Engineer: The site on this quercetin dioxygenase-like cupin family protein from Bacteroidota mixes greasy side chains with loops rich in glycine and proline. A binder has to cover nonpolar surface while finding partners for the backbone groups it buries.

The target sequence is MSTPINHYTDVLKNEVIVFNPGEGEILEIAGNKITLKVTSEISNNQMGVYEILLQPGTVGAQLHYHRYMDETFIVNKGTLTVQLADKTVDAVEGSVVYIPRFTPHAFRNSSDSVVVTTLIFNPGQNREGFFFGLKEILTEHPIDPSKFLKLYDKYDSVSVNPENVLPG

The starting 74-residue minibinder is FNLELFSDKTEEELFKLVEQSFTLAEEAIKEDGRTPIAFAKAKEYVREYVKDTDVTDKQVDELVRYAFMLLQSL

Co-folded model of the target and the binder:
């Protein structure tokens, strides 16, 4: 960006937003809790920031990748298991896991304790829309298989076949 | 989801199979949270549900796999 800096044209009155632990809109999806924090709407598509609580032994997502966004986990509590195409990583409390686009990954809680992790997408890509859509599909009956495929297409998720069921 | 694998089913038959397989997968996960164990249980539950029908083992596997994809898509 070669535009000259001009101290007199900046708008310096922006609102700071604080989300304390557990604060935000809560969605319960398939037994997992997702808390919406800095949504793509709030950040003008610069990022999406969410909190995920995984009960012991649960899988958050099976193996998949994204084309247009990177994904980062910050482990707040417990140990998050992240599976890659060729290896598994146990991310202890305080770890940061940066997953570039076009990288197959899955995540789960393989432990006997609760895992809490911050999940960040950049750019935002309206990821909260995916979570709302997933909840809708799982609560509307009868379940239509084609709706799930359309949701994945709309929100930049590509499932990686096959036997990608994570060990518990 | 491999729709071609179910070309022998009407839309209504497929939707019932998907719906019931989803319910049975949820039950298996609630009983045992570990994915390999719950997956095997769900297969057994769906297999029992369809035991007197022409649903094949490949179709059972796909129904259960899809149910788990839906339940594990965060």
């Amino acid at each position: 960006m070669s535009t000259p800096i001009n101290h007199y044209t900046d708008v310096l009155k922006n609102e700071v937003i604080v989300f304390n632990p557990g604060e935000g809109e809560i969605l319960e999806i398939a037994g997992n809790k997702i808390t919406l924090k800095v949504t793509s709407e709030i950040s003008n598509n610069q990022m999406g920031v969410y909190e995920i609580l995984l009960q012991p032994g649960t899988v958050g997502a099976q193996l998949h990748y994204h084309r247009y966004m990177d994904e980062t986990f910050i482990v707040n509590k417990g140990t998050l298991t992240v599976q890659l195409a060729d290896k598994t990583v146990d991310a202890v409390e305080g770890s940061v896991v940066y997953i570039p686009r076009f990288t197959p990954h899955a995540f789960r809680n393989s432990s006997d304790s609760v895992v809490v992790t911050t999940l960040i997408f950049n750019p935002g890509q309206n990821r909260e829309g995916f979570f709302f859509g997933l909840k809708e599909i799982l609560t509307e009956h009868p379940i239509d298989p084609s709706k799930f495929l359309k949701l994945y297409d709309k929100y930049d998720s590509v499932s990686v076949n096959p036997e990608n069921v994570l060990p518990g | 989801f491999n729709l071609e694998l179910f070309s022998d089913k009407t839309e209504e038959e497929l939707f019932k199979l998907v719906e019931q397989s989803f319910t049975l997968a949820e039950e298996a996960i609630k009983e045992d949270g570990r994915t390999p164990i719950a997956f095997a249980k769900a297969k057994e539950y769906v297999r029992e549900y369809v035991k007197d029908t022409d649903v094949t083992d490949k179709q059972v596997d796909e129904l259960v796999r899809y149910a788990f994809m839906l339940l594990q898509s965060l």

Analyst: Every structure and outcome here is computed, and none has experimental support. In the starting model, the binder's helix 1 lies along target residues 138 to 145, helix 2 meets target Val165 and Pro167, and helix 3 covers target Phe148. The binder's tail pairs with the backbone of target Gly60 and Gln62. Each variant is compared with the parent, meaning the best design so far.

Engineer: True or false: the E26Y variant, altered in helix 1, and the parent bind about equally.

Analyst: False; it is predicted to bind far worse. Binder Glu26 has no steady target partner, and the variant cannot be placed reliably, so contacts do not explain the loss.

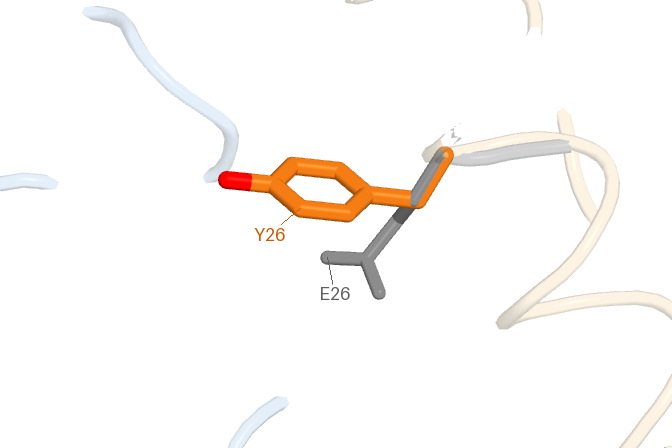
E26Y overlaid on the parent's pose, with the old side chain gray and the new one orange; target residues, blue in close-ups, are too distant to appear here. Only one of the repeated predictions is pictured each time, with dashes for its possible hydrogen bonds; the text counts only contacts that most of the models share.

Engineer: Where does L70F, in helix 3, stand relative to the parent?

Analyst: Far behind in predicted binding. Binder Leu70 rests against target Leu138 and Phe148. A rigid ring may not fit this arrangement, though the variant gives no dependable pose to confirm that.

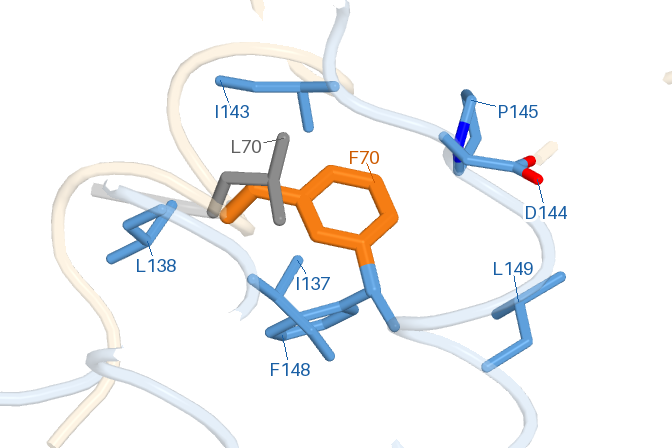
L70F with target Leu138, Ile143, Phe148 and Leu149.

Engineer: True or false: F1M with M69K would outperform the parent.

Analyst: False; the pair is predicted to underperform badly, with no settled pose. In the parent, N-terminal Phe1 touches target Pro145, and Met69 in helix 3 touches target Phe148. Losing a ring or putting charge beside a nonpolar surface could each be responsible.

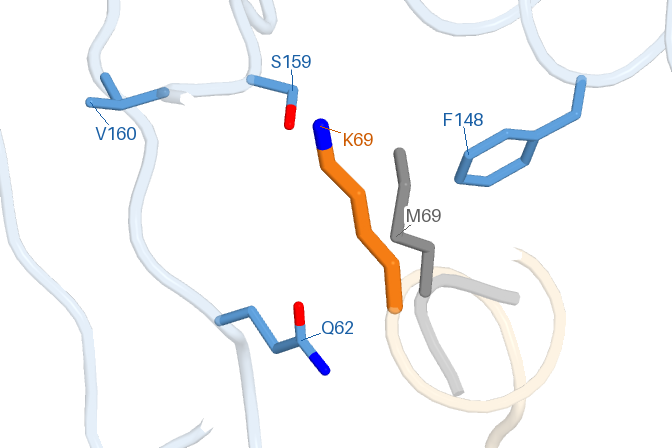
M69K overlaid on the parent's pose, with target Gln62, Phe148 and Ser159.

Engineer: Does E19W with Q72L improve or worsen binding?

Analyst: It worsens predicted binding greatly and leaves the placement uncertain. Binder Glu19, in helix 1, hydrogen-bonds to target His141 and the Ile143 backbone, while the tail's Gln72 lies against target Val59 and bonds to Gln62. Both mutations remove polar groups that probably help position the binder.

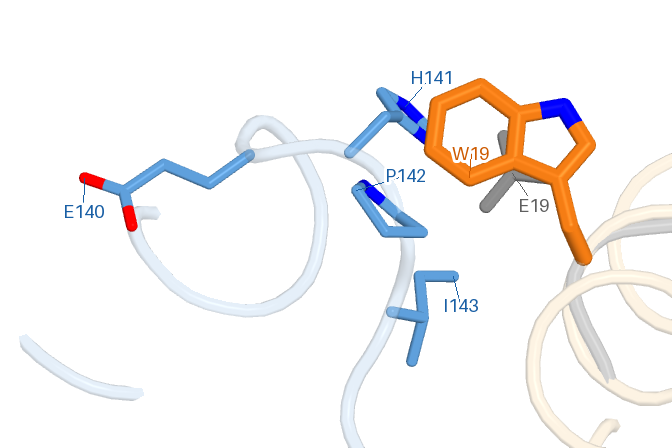
E19W overlaid on the parent's pose, with target Glu140, His141 and Ile143.

Engineer: Assume M69R is introduced alone. Is binding predicted to drop?

Analyst: Yes, steeply, and no trustworthy pose emerges. Both variants with a positive charge here fare badly, suggesting that target Phe148 prefers methionine's uncharged chain beside it.

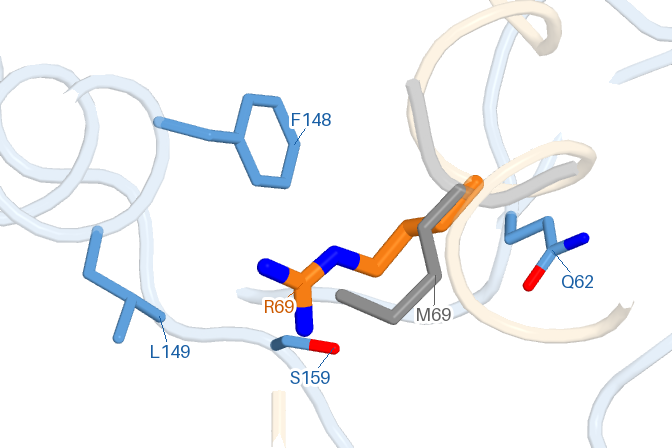
M69R overlaid on the parent's pose, with target Gln62, Phe148 and Leu149.

Engineer: How does L70I change binding?

Analyst: It leaves predicted binding about as it is. Binder Ile70 keeps target Phe148 but loses Leu138. Among other small shifts, binder Thr35 gains target Val59 and binder Met69 gains target Pro162, perhaps compensating. The mutation is not kept.

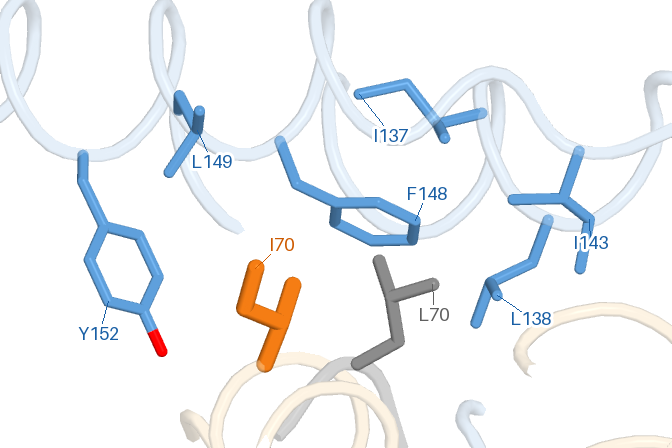
L70I with target Leu138, Phe148 and Tyr152.

Engineer: Suppose I claim that P36K with Q72N binds about as well as the parent.

Analyst: False; it is predicted to bind worse, with its pose unresolved. Binder Pro36, in helix 2, sits against target Pro167. Lysine gives up that compact ring, and asparagine shortens the amide's reach toward target Gln62. Either could matter.

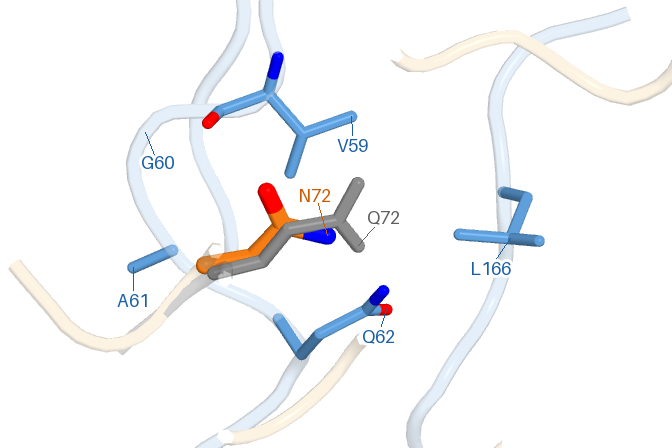
Q72N with target Val59, Gly60 and Gln62.

Engineer: Where does P36S alone stand?

Analyst: Behind the parent in the predictions, again without a reliable placement. Proline may both stiffen the start of helix 2 and offer target Pro167 a nonpolar face, which serine would do poorly.

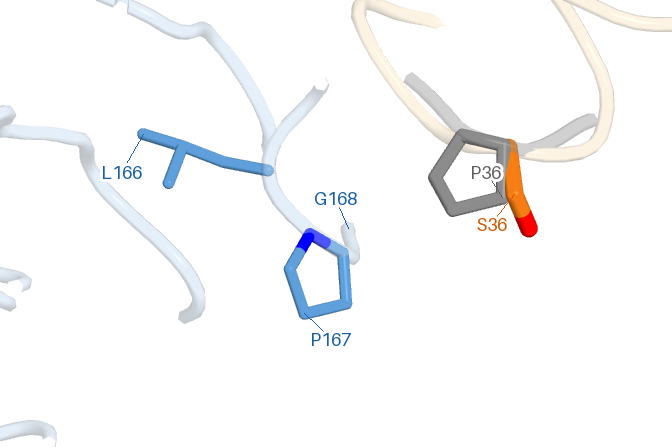
P36S overlaid on the parent's pose, with target Leu166, Pro167 and Gly168.

Engineer: True or false: R34L with L74S would beat the parent.

Analyst: False; it is expected to fall far short, and its pose is uncertain. The binder's loop residue Arg34 touches target Gly168, while its terminal Leu74 nestles among target Ile29, Asn32, Ile34, Gly60 and Phe131. Serine would probably underfill that largely greasy pocket, although the two effects cannot be separated.

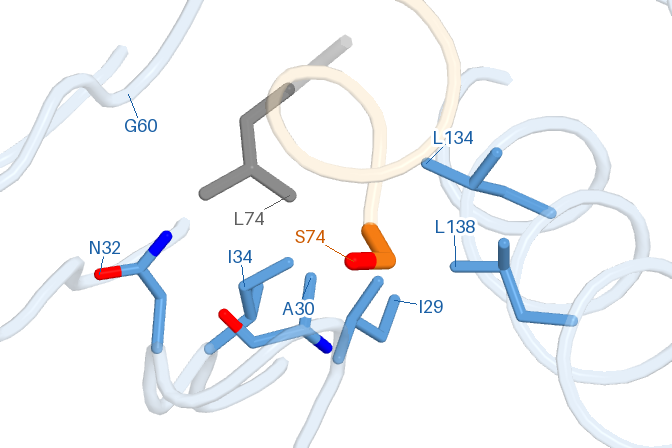
L74S overlaid on the parent's pose, with target Ile29, Asn32, Ile34 and Gly60.

Engineer: Does E19W by itself help or hurt?

Analyst: It hurts predicted binding, and no clear pose results. Tryptophan cannot accept hydrogen bonds as glutamate does, so the links to target His141 and Ile143 are probably lost.

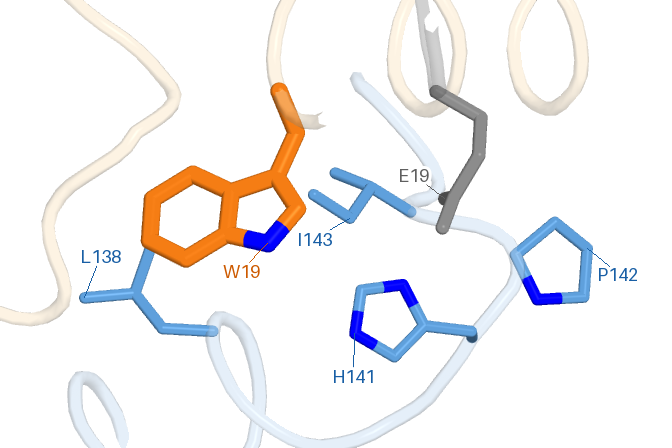
E19W overlaid on the parent's pose, with target His141, Pro142 and Ile143.

Engineer: With S73F in the tail, is binding predicted to drop?

Analyst: Yes, sharply. Binder Ser73 tucks against target Leu134, Phe148 and Tyr152, hydrogen-bonding to the tyrosine. Phenylalanine removes the hydroxyl and may crowd that space, but the variant has no credible pose to inspect.

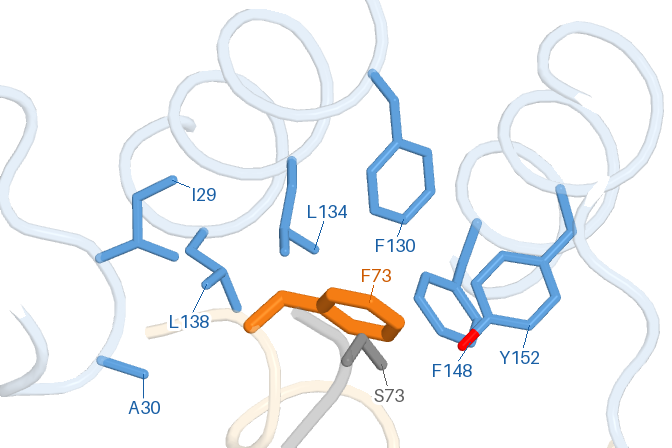
S73F overlaid on the parent's pose, with target Leu134, Phe148 and Tyr152.

Engineer: Briefly, what does L71Q do?

Analyst: It severely erodes predicted binding and leaves the pose in doubt. Binder Leu71, ending helix 3, touches only target Ala30. A polar amide may suit that spot poorly, but this contact hardly explains so large a loss.

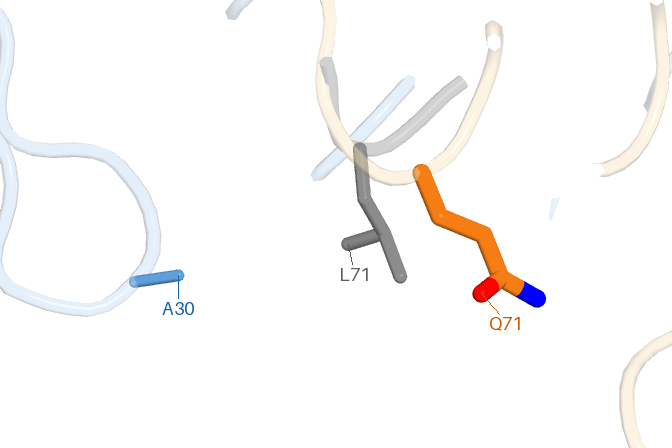
L71Q with target Ala30.

Engineer: True or false: L74Y and the parent bind about equally.

Analyst: False; predicted binding is far worse, with no convincing placement. Tyrosine is longer and more polar than leucine, and may not fit the pocket by target Ile29 and Ile34. The starting design is still the parent.

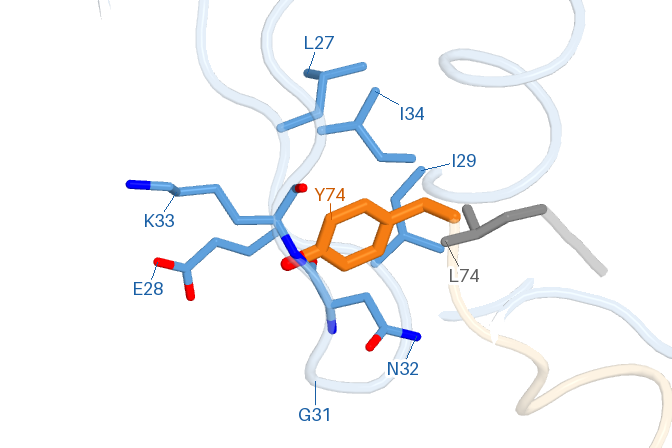
L74Y overlaid on the parent's pose, with target Ile29, Asn32 and Ile34.

Engineer: Where does G33P, in the loop before helix 2, stand?

Analyst: Far ahead in predicted binding, so it becomes the parent. Binder Gly33 only grazes target Gly57 and Thr58, whereas Pro33 presses against target Gly31 and Thr58. The pose also shifts: binder Glu19 and Phe22 gain target Pro145, binder Phe15 leaves it, and binder Val18 leaves target Ile143. Proline plausibly restrains a flexible loop while adding nonpolar surface.

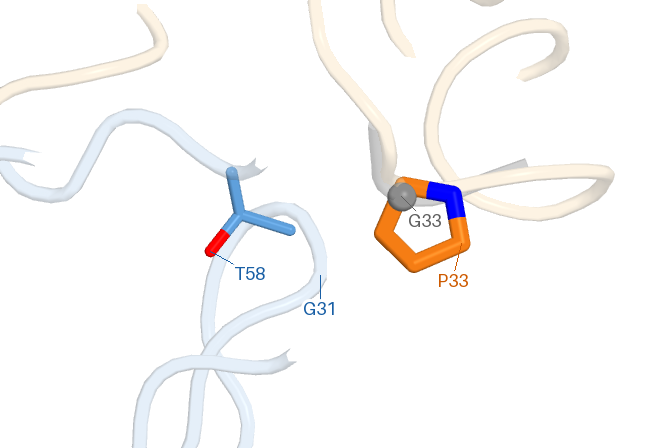
G33P with target Gly31 and Thr58, the old binder overlaid on the new pose.

Engineer: True or false: adding E26V would outperform this parent.

Analyst: False; they are predicted to roughly tie, and the parent stays. In the shifted pose, binder Glu26 reaches target Ile143, and valine simply keeps that contact. Binder Ser73 gains a backbone hydrogen bond with target Gly60, without evident benefit.

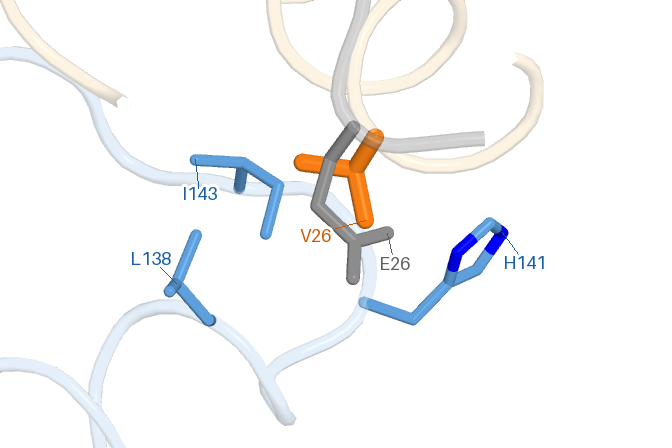
E26V with target Leu138, His141 and Ile143.

Engineer: Does E26Y improve or worsen binding on this parent?

Analyst: It improves predicted binding and is carried forward. Binder Tyr26 spans target Leu138 as well as Ile143, although binder Pro33 loses target Gly31 and binder Leu74 loses target Phe131. The same mutation fares badly on the starting design, so the shift with Pro33 probably brings this patch within reach of a large ring.

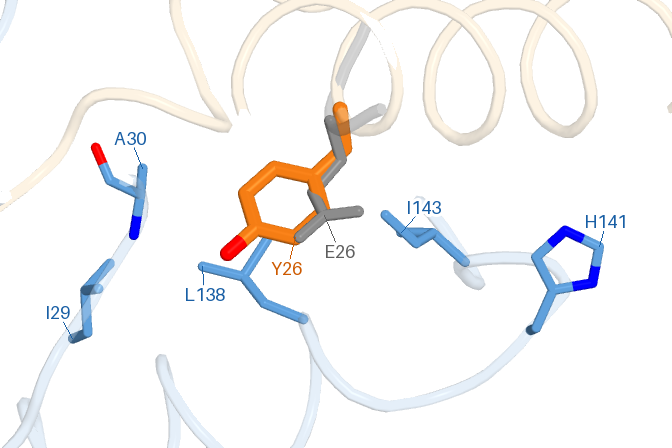
E26Y with target Ala30, Leu138 and Ile143.

Engineer: Assume Y26F and R65L go in together. Is binding predicted to drop?

Analyst: Yes, so neither is kept. Binder Phe26 retains target Leu138 and Ile143 and adds Ala30. In helix 3, binder Arg65 leans on target Val165, whereas Leu65 finds no steady partner. That hints at a need for arginine's length, but the missing tyrosine hydroxyl could also count.

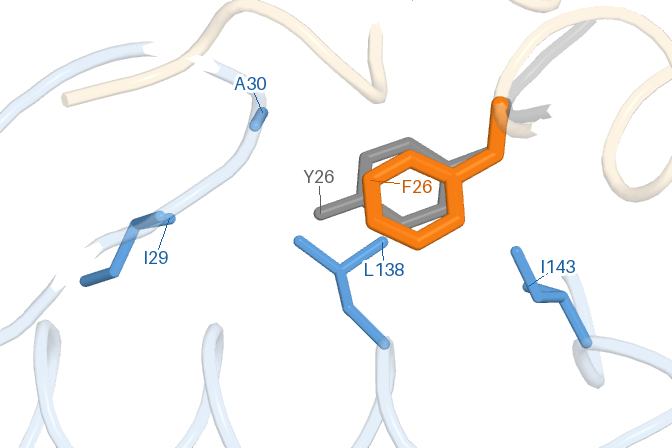
Y26F with target Ala30, Leu138 and Ile143.

Engineer: How do E62Y and L70F, both in helix 3, change binding?

Analyst: They boost predicted binding, and both are kept. Binder Glu62 has no steady contact, while Tyr62 meets target Pro162. Binder Leu70 touches target Phe148 and Tyr152; Phe70 adds target Leu149 and Ser159 but gives up a backbone hydrogen bond to Tyr152. Binder Arg65 also gains target Pro162 and a hydrogen bond to the Val165 backbone, and binder Phe39 gains target Pro167. Neither mutation can take sole credit. L70F does poorly on the starting design, so its fit presumably depends on the shifted pose or the accompanying mutations.

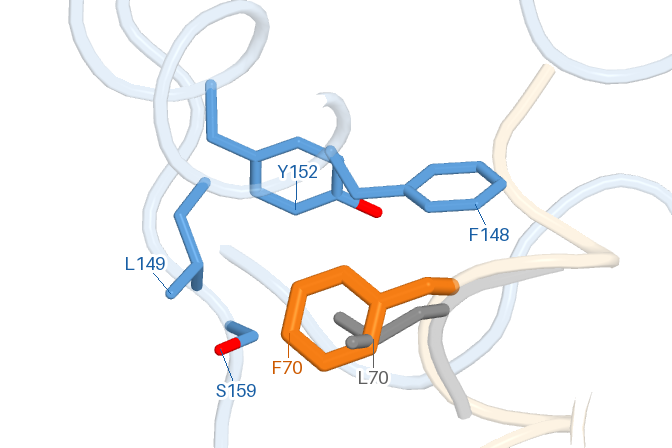
L70F with target Phe148, Leu149, Tyr152 and Ser159.

Engineer: Which design ranks highest overall?

Analyst: The one carrying E26Y, G33P, E62Y and L70F. It is predicted to bind far better than the start, with a confidently modelled interface.

Its sequence is FNLELFSDKTEEELFKLVEQSFTLAYEAIKEDPRTPIAFAKAKEYVREYVKDTDVTDKQVDYLVRYAFMFLQSL

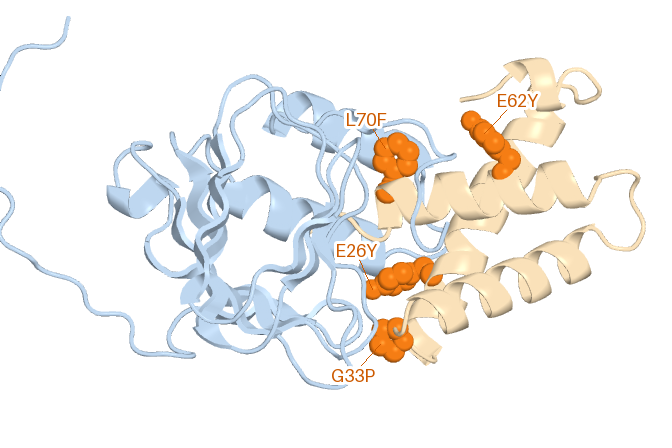
The final complex, with the target pale blue, the binder pale orange and the side chains that differ from the start as orange spheres.

Engineer: What does this target want from a binder?

Analyst: The predictions favor proline at binder position 33, against target Thr58. With that in place, they favor aromatic rings on nonpolar patches: Tyr26 on target Leu138 and Ile143, and, as a pair, Tyr62 on target Pro162 with Phe70 by target Phe148 and Tyr152. They also favor keeping the binder's long Arg65 and its tail, where Gln72 bonds to target Gln62, small Ser73 bonds to target Tyr152, and aliphatic Leu74 sits by target Ile34 and Gly60.

Judged on the starting design, they disfavor positive charge at binder position 69, glutamine at 71, bulky rings at 19, 73 or 74, and replacing Pro36. Such warnings can depend on context, since the rings at 26 and 70 are also disfavored there.